Helical minibinder designs against Papilio machaon ejaculatory bulb-specific protein 3

The target is ejaculatory bulb-specific protein 3 from Papilio machaon, or possibly one domain of it. The site combines a loop with neighbouring helices, and a 94-residue minibinder meets it with two helices of its own. All structures and outcomes here are predictions, and none rests on measurement.

Target sequence: MKTILALTVLVGLAATTLAYSTEHDDLDIAAIVADKNELQKFIDCFTEKAPCTKLTQDFKSKLPEVVREACEKCNPIQKQKLKIFLDGLNEKFPEEYNALKKQFDPTGKLFEALNAALAKA

Starting binder: SNLPPRERRRAERRIDRANDRTAERLNARLQRLFEQLEQARERLQQALQQGNQGNQQEIQRLRRRIRRLERLIERVRQQMQRALHRYFAAAAAV

This is the structural model for those sequences.
């Protein structure tokens, strides 16, 4: 079994599913966004143009819930980092970002609510 | 949803776990297919660089394998998109 799958089974408790993991809280999102090659690894994973790494899969696995709930389970630092990340995607990969939004939000209302929630952070 | 809060949270966790398992399985398959595709493309490039009659059958076999792998990769991508759609439908029902 892969470590993530085994951990998910063991942590089927409410505490980890109610709050997002801090495993990547020390990750330098600004550095990732500044490096177009690193940022491309994320957008290619999210749009299924390339397989995900462990890191990008961790982000992708949370993306449907984050979009659906407008980052309700995010702490303020996670909201700030997500805003930086999404702004970077829109700036550097606008066509791919539009495709991602269409895939995760066919009606367009979820990303509108998400962006509003991130702007208040 | 009409479920009590505790039951709703339990259902949401179940949906999230199932989605995570599906996403991990499909990503693992996608990774293996891309590895095979990369290997086949590399072998094809090597065969084309050597250019001779002895490699013509191998070149054709490699081209067919590449097309098959590309179709399988597209099928996995479609499975990932359907899984995402099922996630949103299931989450909305809760």
């Amino acid at each position: 079994m892969k470590t993530i799958l085994a951990l998910t089974v063991l942590v089927g408790l409410a505490a980890t599913t109610l709050a997002y993991s801090t495993e990547h809280d020390d990750l330098d999102i600004a550095a990732i966004v500044a490096d177009k090659n690193e940022l491309q690894k994320f957008i290619d994973c999210f749009t299924e143009k390339a397989p995900c790494t462990k890191l990008t899969q961790d982000f992708k696995s949370k993306l449907p819930e984050v979009v659906r709930e407008a980052c309700e389970k995010c702490n303020p630092i996670q909201k700030q980092k997500l805003k930086i990340f999404l702004d970077g995607l829109n700036e550097k990969f606008p066509e791919e970002y539009n495709a991602l939004k269409k895939q995760f939000d066919p009606t367009g209302k979820l990303f509108e609510a998400l962006n509003a929630a991130l702007a208040k952070a | 949803s009409n479920l009590p809060p505790r039951e709703r949270r339990r259902a949401e966790r179940r949906i999230d776990r199932a989605n995570d398992r599906t996403a991990e399985r499909l990503n693992a398959r996608l990774q293996r297919l891309f590895e095979q595709l990369e290997q086949a493309r590399e072998r094809l490039q090597q065969a084309l660089q050597q250019g001779n009659q002895g490699n013509q059958q191998e070149i054709q076999r490699l081209r067919r394998r590449i097309r098959r792998l590309e179709r399988l990769i597209e099928r996995v991508r479609q499975q990932m998109q359907r899984a995402l759609h099922r996630y949103f439908a299931a989450a909305a029902a809760v």

At the start, the binder's Asn27, Gln31 and Phe34 on helix 1, with Arg77 and Met80 on helix 2, meet the target loop from Glu48 to Cys52. Further along helix 2, Leu84, Tyr87, Phe88 and Ala91 cover a patch formed by the target's Pro64, Arg68, Gln103 and Phe104. Every change is made to the binder, and each round is built on and compared with the current lead.

1. R17A + L84F + F88W ranks lower than the starting design, which remains the current lead. Position 17 has no lasting contact in either form. Phe84 keeps the target's Pro64 and Phe104 but loses Gln103, Trp88 trades target Arg68 for Val67, and binder Tyr87 loses its hydrogen bond to Arg68. The larger rings may fit this patch poorly, though neither is tested alone.

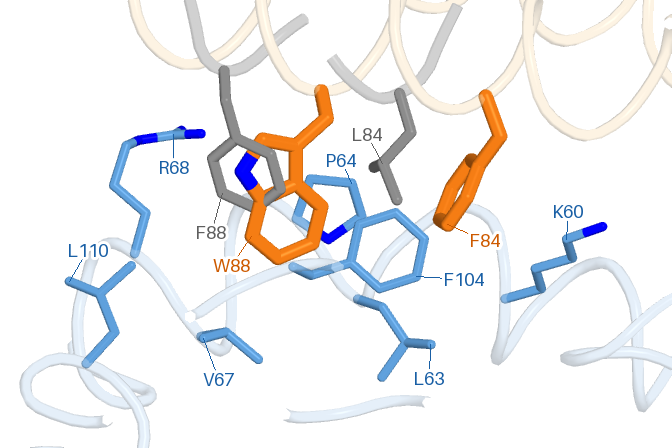
F88W and L84F near target Pro64, Val67, Arg68 and Phe104, with old side chains in gray, new ones in orange and target residues in blue. Here and below, any dashes link polar atoms that lie close in one sampled model; the text follows the consensus of the predictions, so the two can differ.

2. F34I + Q81L + Y87F is strongly disfavored by the calculation and is dropped. The variant has no reliable placement on the target. In the lead, Phe34 rests on the target's Ala50 and Pro51, Gln81 only grazes the site, and Tyr87 hydrogen-bonds to target Arg68. Losing the ring at 34 or the hydroxyl at 87 could each contribute.

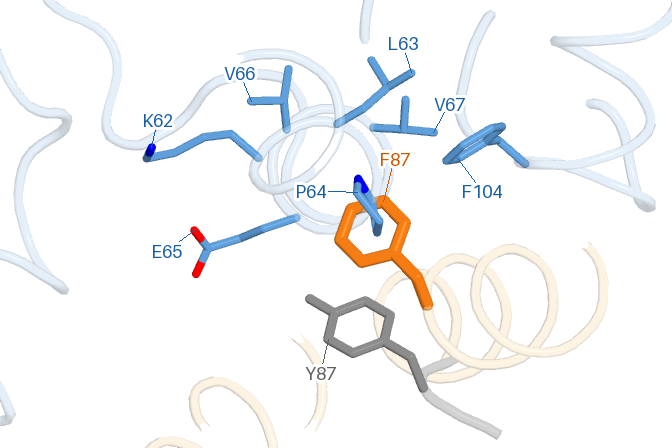
Y87F overlaid on the lead's pose, near target Pro64, Glu65 and Val67.

3. E12D + L30A + R77Y is far inferior by the score, so the lead stands. No dependable complex is predicted. Asp12 retains the negative charge that Glu12 places near target Glu69, and Ala30 shortens a side chain that skims the loop. Arg77 hydrogen-bonds to the backbone of target Glu48, and tyrosine lacks its charge and flexible reach, making that change a plausible but unproven cause.

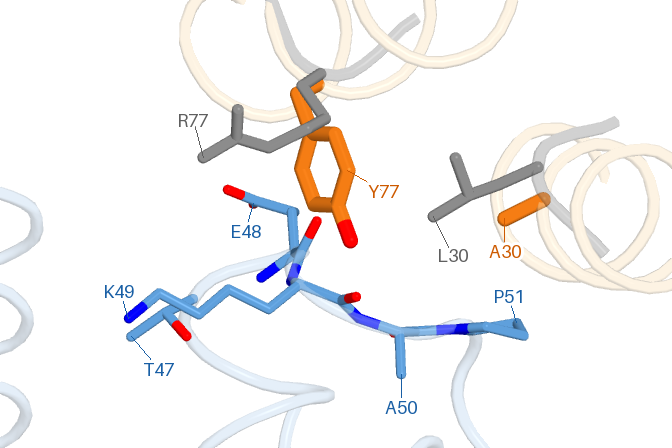
R77Y and L30A overlaid on the lead's pose, beside the target stretch from Thr47 to Pro51.

4. With R9L + N19Y + E24Q, predicted affinity increases, and the variant becomes the current lead. On helix 1, Asn19 hardly reaches target Pro64, whereas Tyr19 lies against it, a pairing that suits aromatic and proline rings. Position 9 stays out of steady contact, and position 24 gives up a faint touch on target Gln57. The tyrosine is the likeliest contributor, but the changes are not separated.

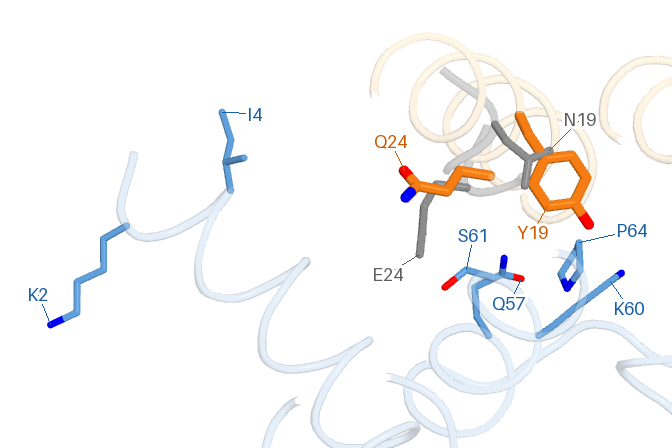
N19Y and E24Q with target Gln57, Lys60, Ser61 and Pro64.

5. L84I ranks far higher and is carried forward. Ile84 stays against the target's Gln103 and Phe104 but leaves Pro64. Elsewhere, binder Tyr19 gains a hydrogen bond to the backbone of target Lys60, and binder Met80 settles against that lysine. Isoleucine matches leucine in size but branches closer to the backbone, so its shape may let both helices seat better.

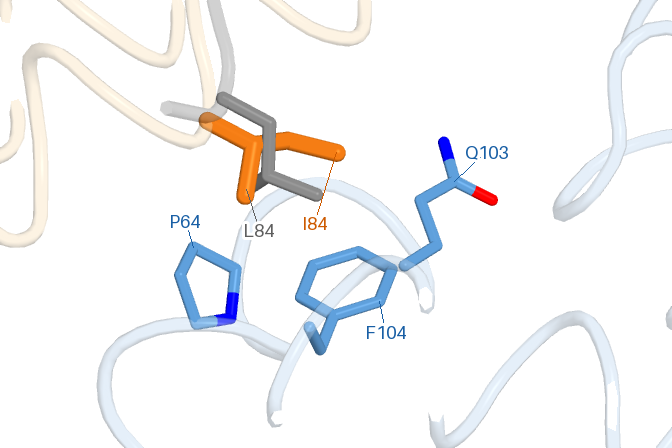
L84I beside target Pro64, Gln103 and Phe104.

6. Q31W + Q81A is favored by the calculation and takes over as the current lead. Like the glutamine before it, Trp31 contacts target Pro51 and hydrogen-bonds to the backbone of Cys52, but it offers the proline a broad ring. Ala81 gives up a hydrogen bond to the backbone of target Gln103. Meanwhile, binder Asp20 gains one to target Ser61, and binder Leu30 closes onto Pro51. Better cover of the loop may outweigh the lost bond, though neither change can be credited alone.

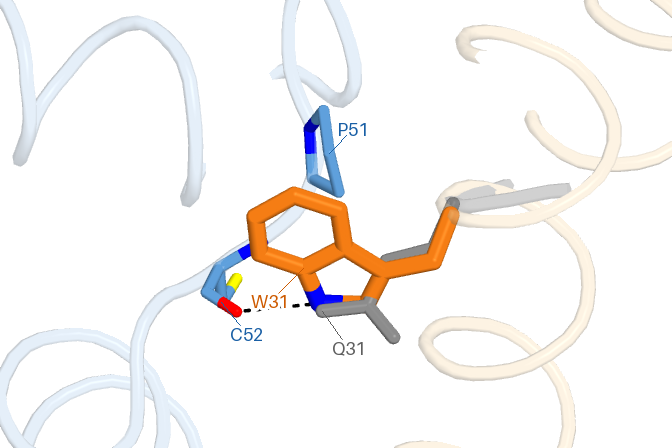
Q31W with target Pro51 and Cys52.

7. L30I + Y87K + F88Y is much less likely to bind, by the model, and is set aside. Its position on the target is uncertain, leaving only the old contacts as clues. Leu30 lies on the target's Glu48 and Pro51, while Tyr87 and Phe88 cover its Pro64 and Arg68. Lys87 would put a positive charge near that arginine, and Tyr88 would bring a hydroxyl toward the target's nonpolar Phe104 and Leu110. Either could be costly.

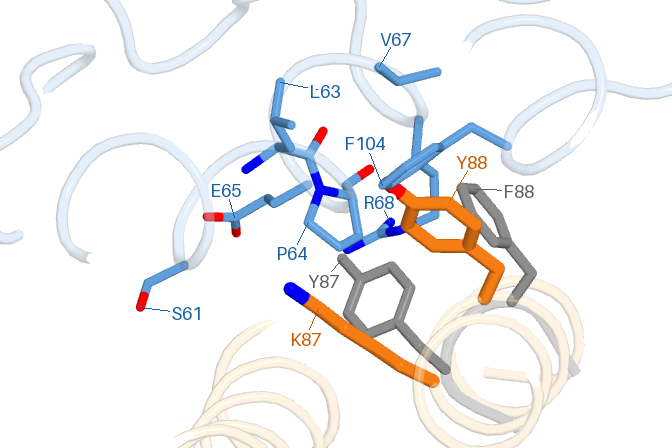
F88Y and Y87K overlaid on the lead's pose, near target Pro64, Arg68 and Phe104.

8. N27Y ranks far lower, leaving the lead unchanged. Asn27 sits against target Cys52 and hydrogen-bonds to its backbone, and with tyrosine there the model cannot place the binder with confidence. A short amide probably fits where a large ring cannot.

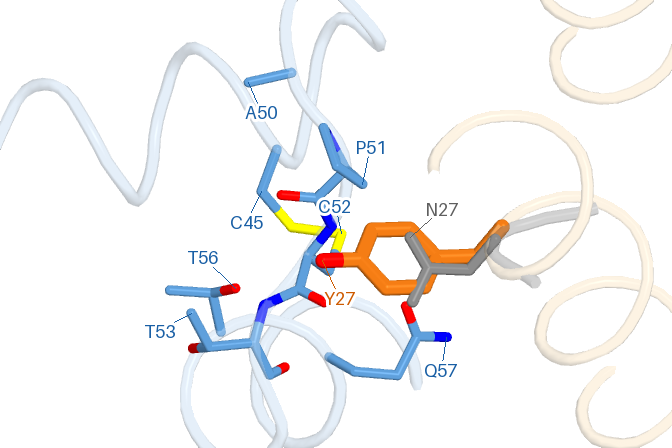
N27Y overlaid on the lead's pose, near target Pro51, Cys52 and Thr53.

9. Predicted affinity decreases sharply with E12N + Y19Q + R77K, which is not kept. No trustworthy arrangement emerges. Asn12 should relieve repulsion from target Glu69, but Gln19 removes the ring lying on the target's Ser61 and Pro64, and Lys77 may not reproduce arginine's bond to its Glu48 backbone. Any benefit at position 12 is hidden by the combination.

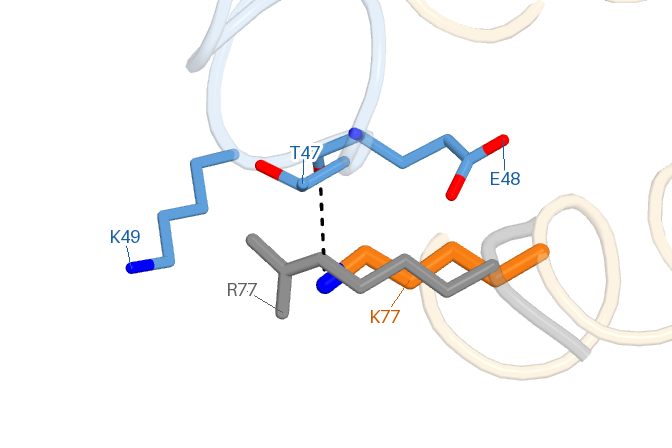
R77K beside target Thr47, Glu48 and Lys49.

10. N27R is heavily disfavored by the calculation and is discarded. In place of the lead's defined contact with target Cys52, there is again no convincing binding mode. Arginine can donate hydrogen bonds, so this result and round 8 together suggest that position 27 depends on asparagine's compact geometry.

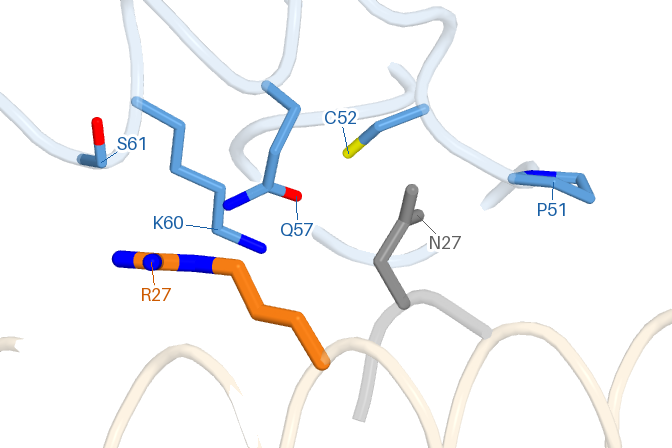
N27R with target Cys52, Gln57, Lys60 and Ser61.

11. I84Q is markedly inferior by the score, and isoleucine stays. Gln84 still contacts the target's Gln103 and Phe104 and even adds a hydrogen bond to Gln103. However, binder Tyr19 loses its hold on target Lys60 and Ser61, and binder Gln24 loses the contact it has in the lead with target Gln57. A polar amide seems ill suited beside Phe104, with effects that reach the other helix.

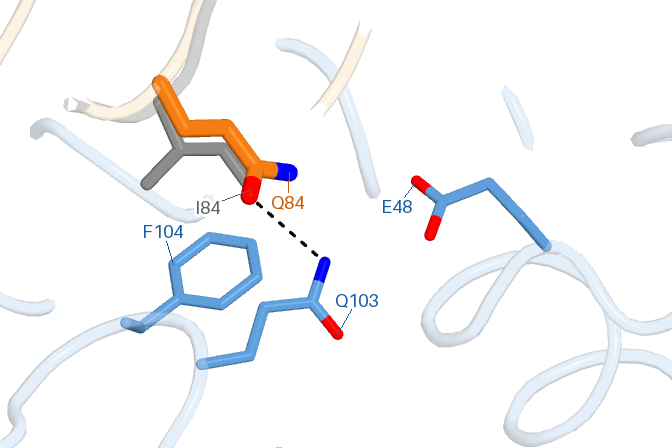
I84Q near target Glu48, Gln103 and Phe104.

12. D20N ranks about level with the current lead and is not adopted. Asn20 touches target Ser61 without the aspartate's hydrogen bond, and binder Gln24 parts from target Gln57. Neither interaction appears decisive.

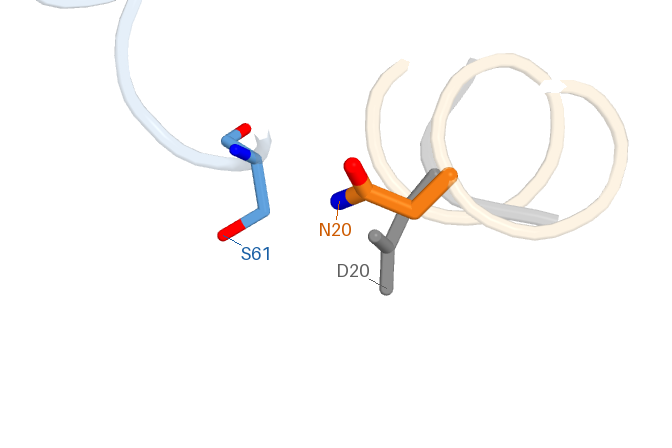
D20N beside target Ser61.

13. W31Y + M80N + F88Q is far less likely to bind, by the model, so the lead holds. Tyr31 keeps target Pro51 but loses the bond to Cys52, and Asn80 hydrogen-bonds to target Glu48 but leaves Lys60. Gln88 exchanges packing on the target's Pro64, Arg68, Phe104 and Leu110 for a bond to the Phe104 backbone. The binder's Tyr19, Gln24 and Leu30 also lose contacts. The new polar bonds apparently do not repay the lost nonpolar cover.

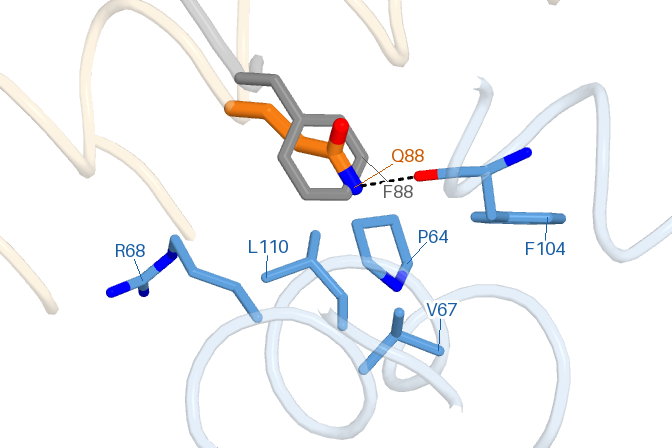
F88Q among target Pro64, Arg68, Phe104 and Leu110.

14. L30Y ranks lower and is not retained. Tyr30 keeps leucine's contacts with the target's Glu48 and Pro51 and adds hydrogen bonds to the backbone of Glu48, Lys49 and Ala50. Yet binder Phe34 comes away from Lys49 and Ala50, and binder Gln24 from target Gln57. The tyrosine may gain its contacts by displacing a useful neighbour.

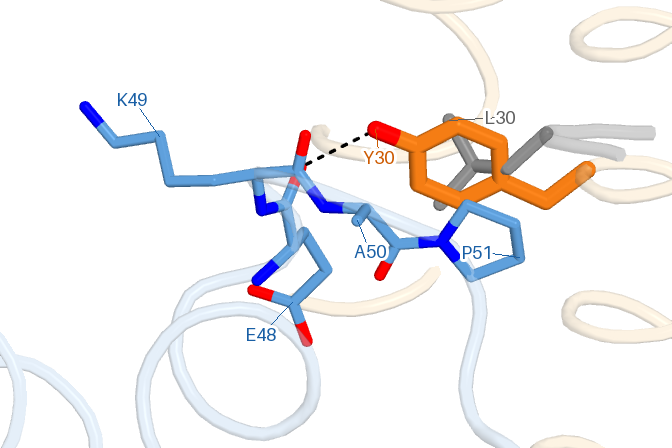
L30Y along the target loop from Glu48 to Pro51.

15. With Y19E, predicted affinity decreases greatly, and the lead is kept. Tyr19 spans the target's Ser61 and Pro64 while bonding to the Lys60 backbone, whereas the glutamate variant finds no well-defined fit. Losing the ring is a likely cause, and an added charge near the acidic target Glu65 may compound it.

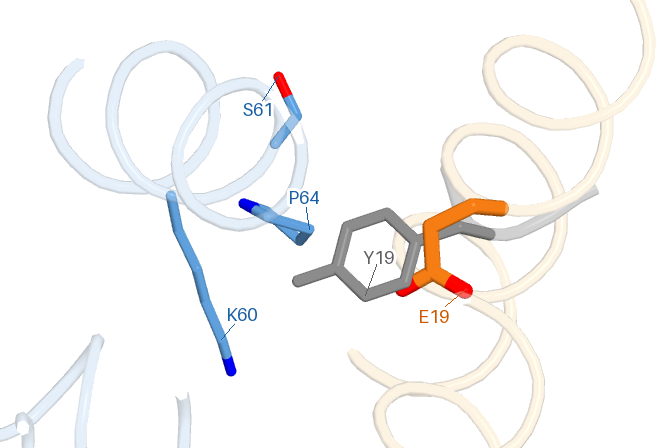
Y19E with target Lys60, Ser61 and Pro64.

16. N27W + L30K + R77L is strongly disfavored by the calculation and is dropped. The predicted complex is too uncertain to interpret. The changes replace the side chains that bond to the backbone of target Cys52 and Glu48, along with the leucine that covers the loop between them. Rounds 8 and 10 suggest that bulk at 27 could suffice to explain the result.

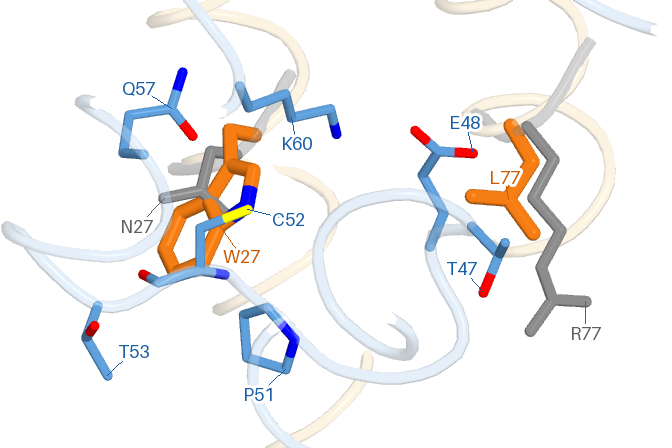
N27W and R77L overlaid on the lead's pose, near target Glu48, Pro51 and Cys52.

The best design is the lead from round 6, which carries R9L + N19Y + E24Q + Q31W + Q81A + L84I. It ranks far higher than the start, and its interface is predicted with confidence.

Final binder: SNLPPRERLRAERRIDRAYDRTAQRLNARLWRLFEQLEQARERLQQALQQGNQGNQQEIQRLRRRIRRLERLIERVRQQMARAIHRYFAAAAAV

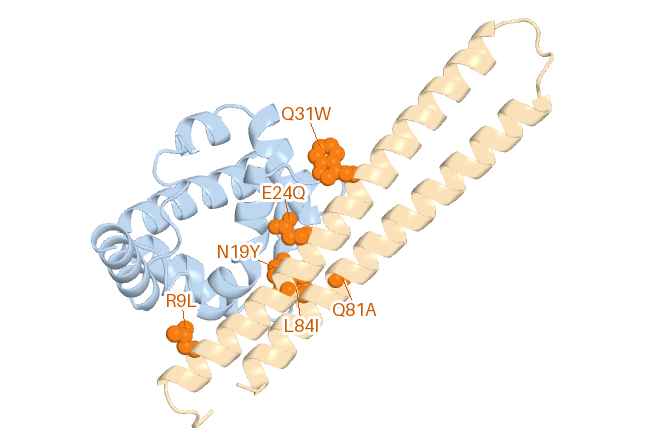
The whole final complex, with the target in pale blue, the binder in pale orange and side chains that differ from the start as orange spheres.

At the target's Glu48 to Cys52 loop, the predictions favor hydrogen bonds to the backbone surrounded by nonpolar packing. The binder supplies the bonds through a compact Asn27, Trp31 and Arg77, with Leu30, Phe34 and Met80 adding cover. On the target's helices, they favor a binder tyrosine at 19 against Pro64, isoleucine at 84 against Gln103 and Phe104, and the rings of Tyr87 and Phe88 over Pro64 and Arg68. Single changes support the choices at 19, 27, 30 and 84, while the others rest on contacts and combined changes. Position 20 accepts either aspartate or asparagine.

The predictions argue against large side chains at 27, tyrosine at 30, glutamate at 19 and polar replacements facing target Phe104. An added hydrogen bond is not favored here when it costs the packing that seats the two helices.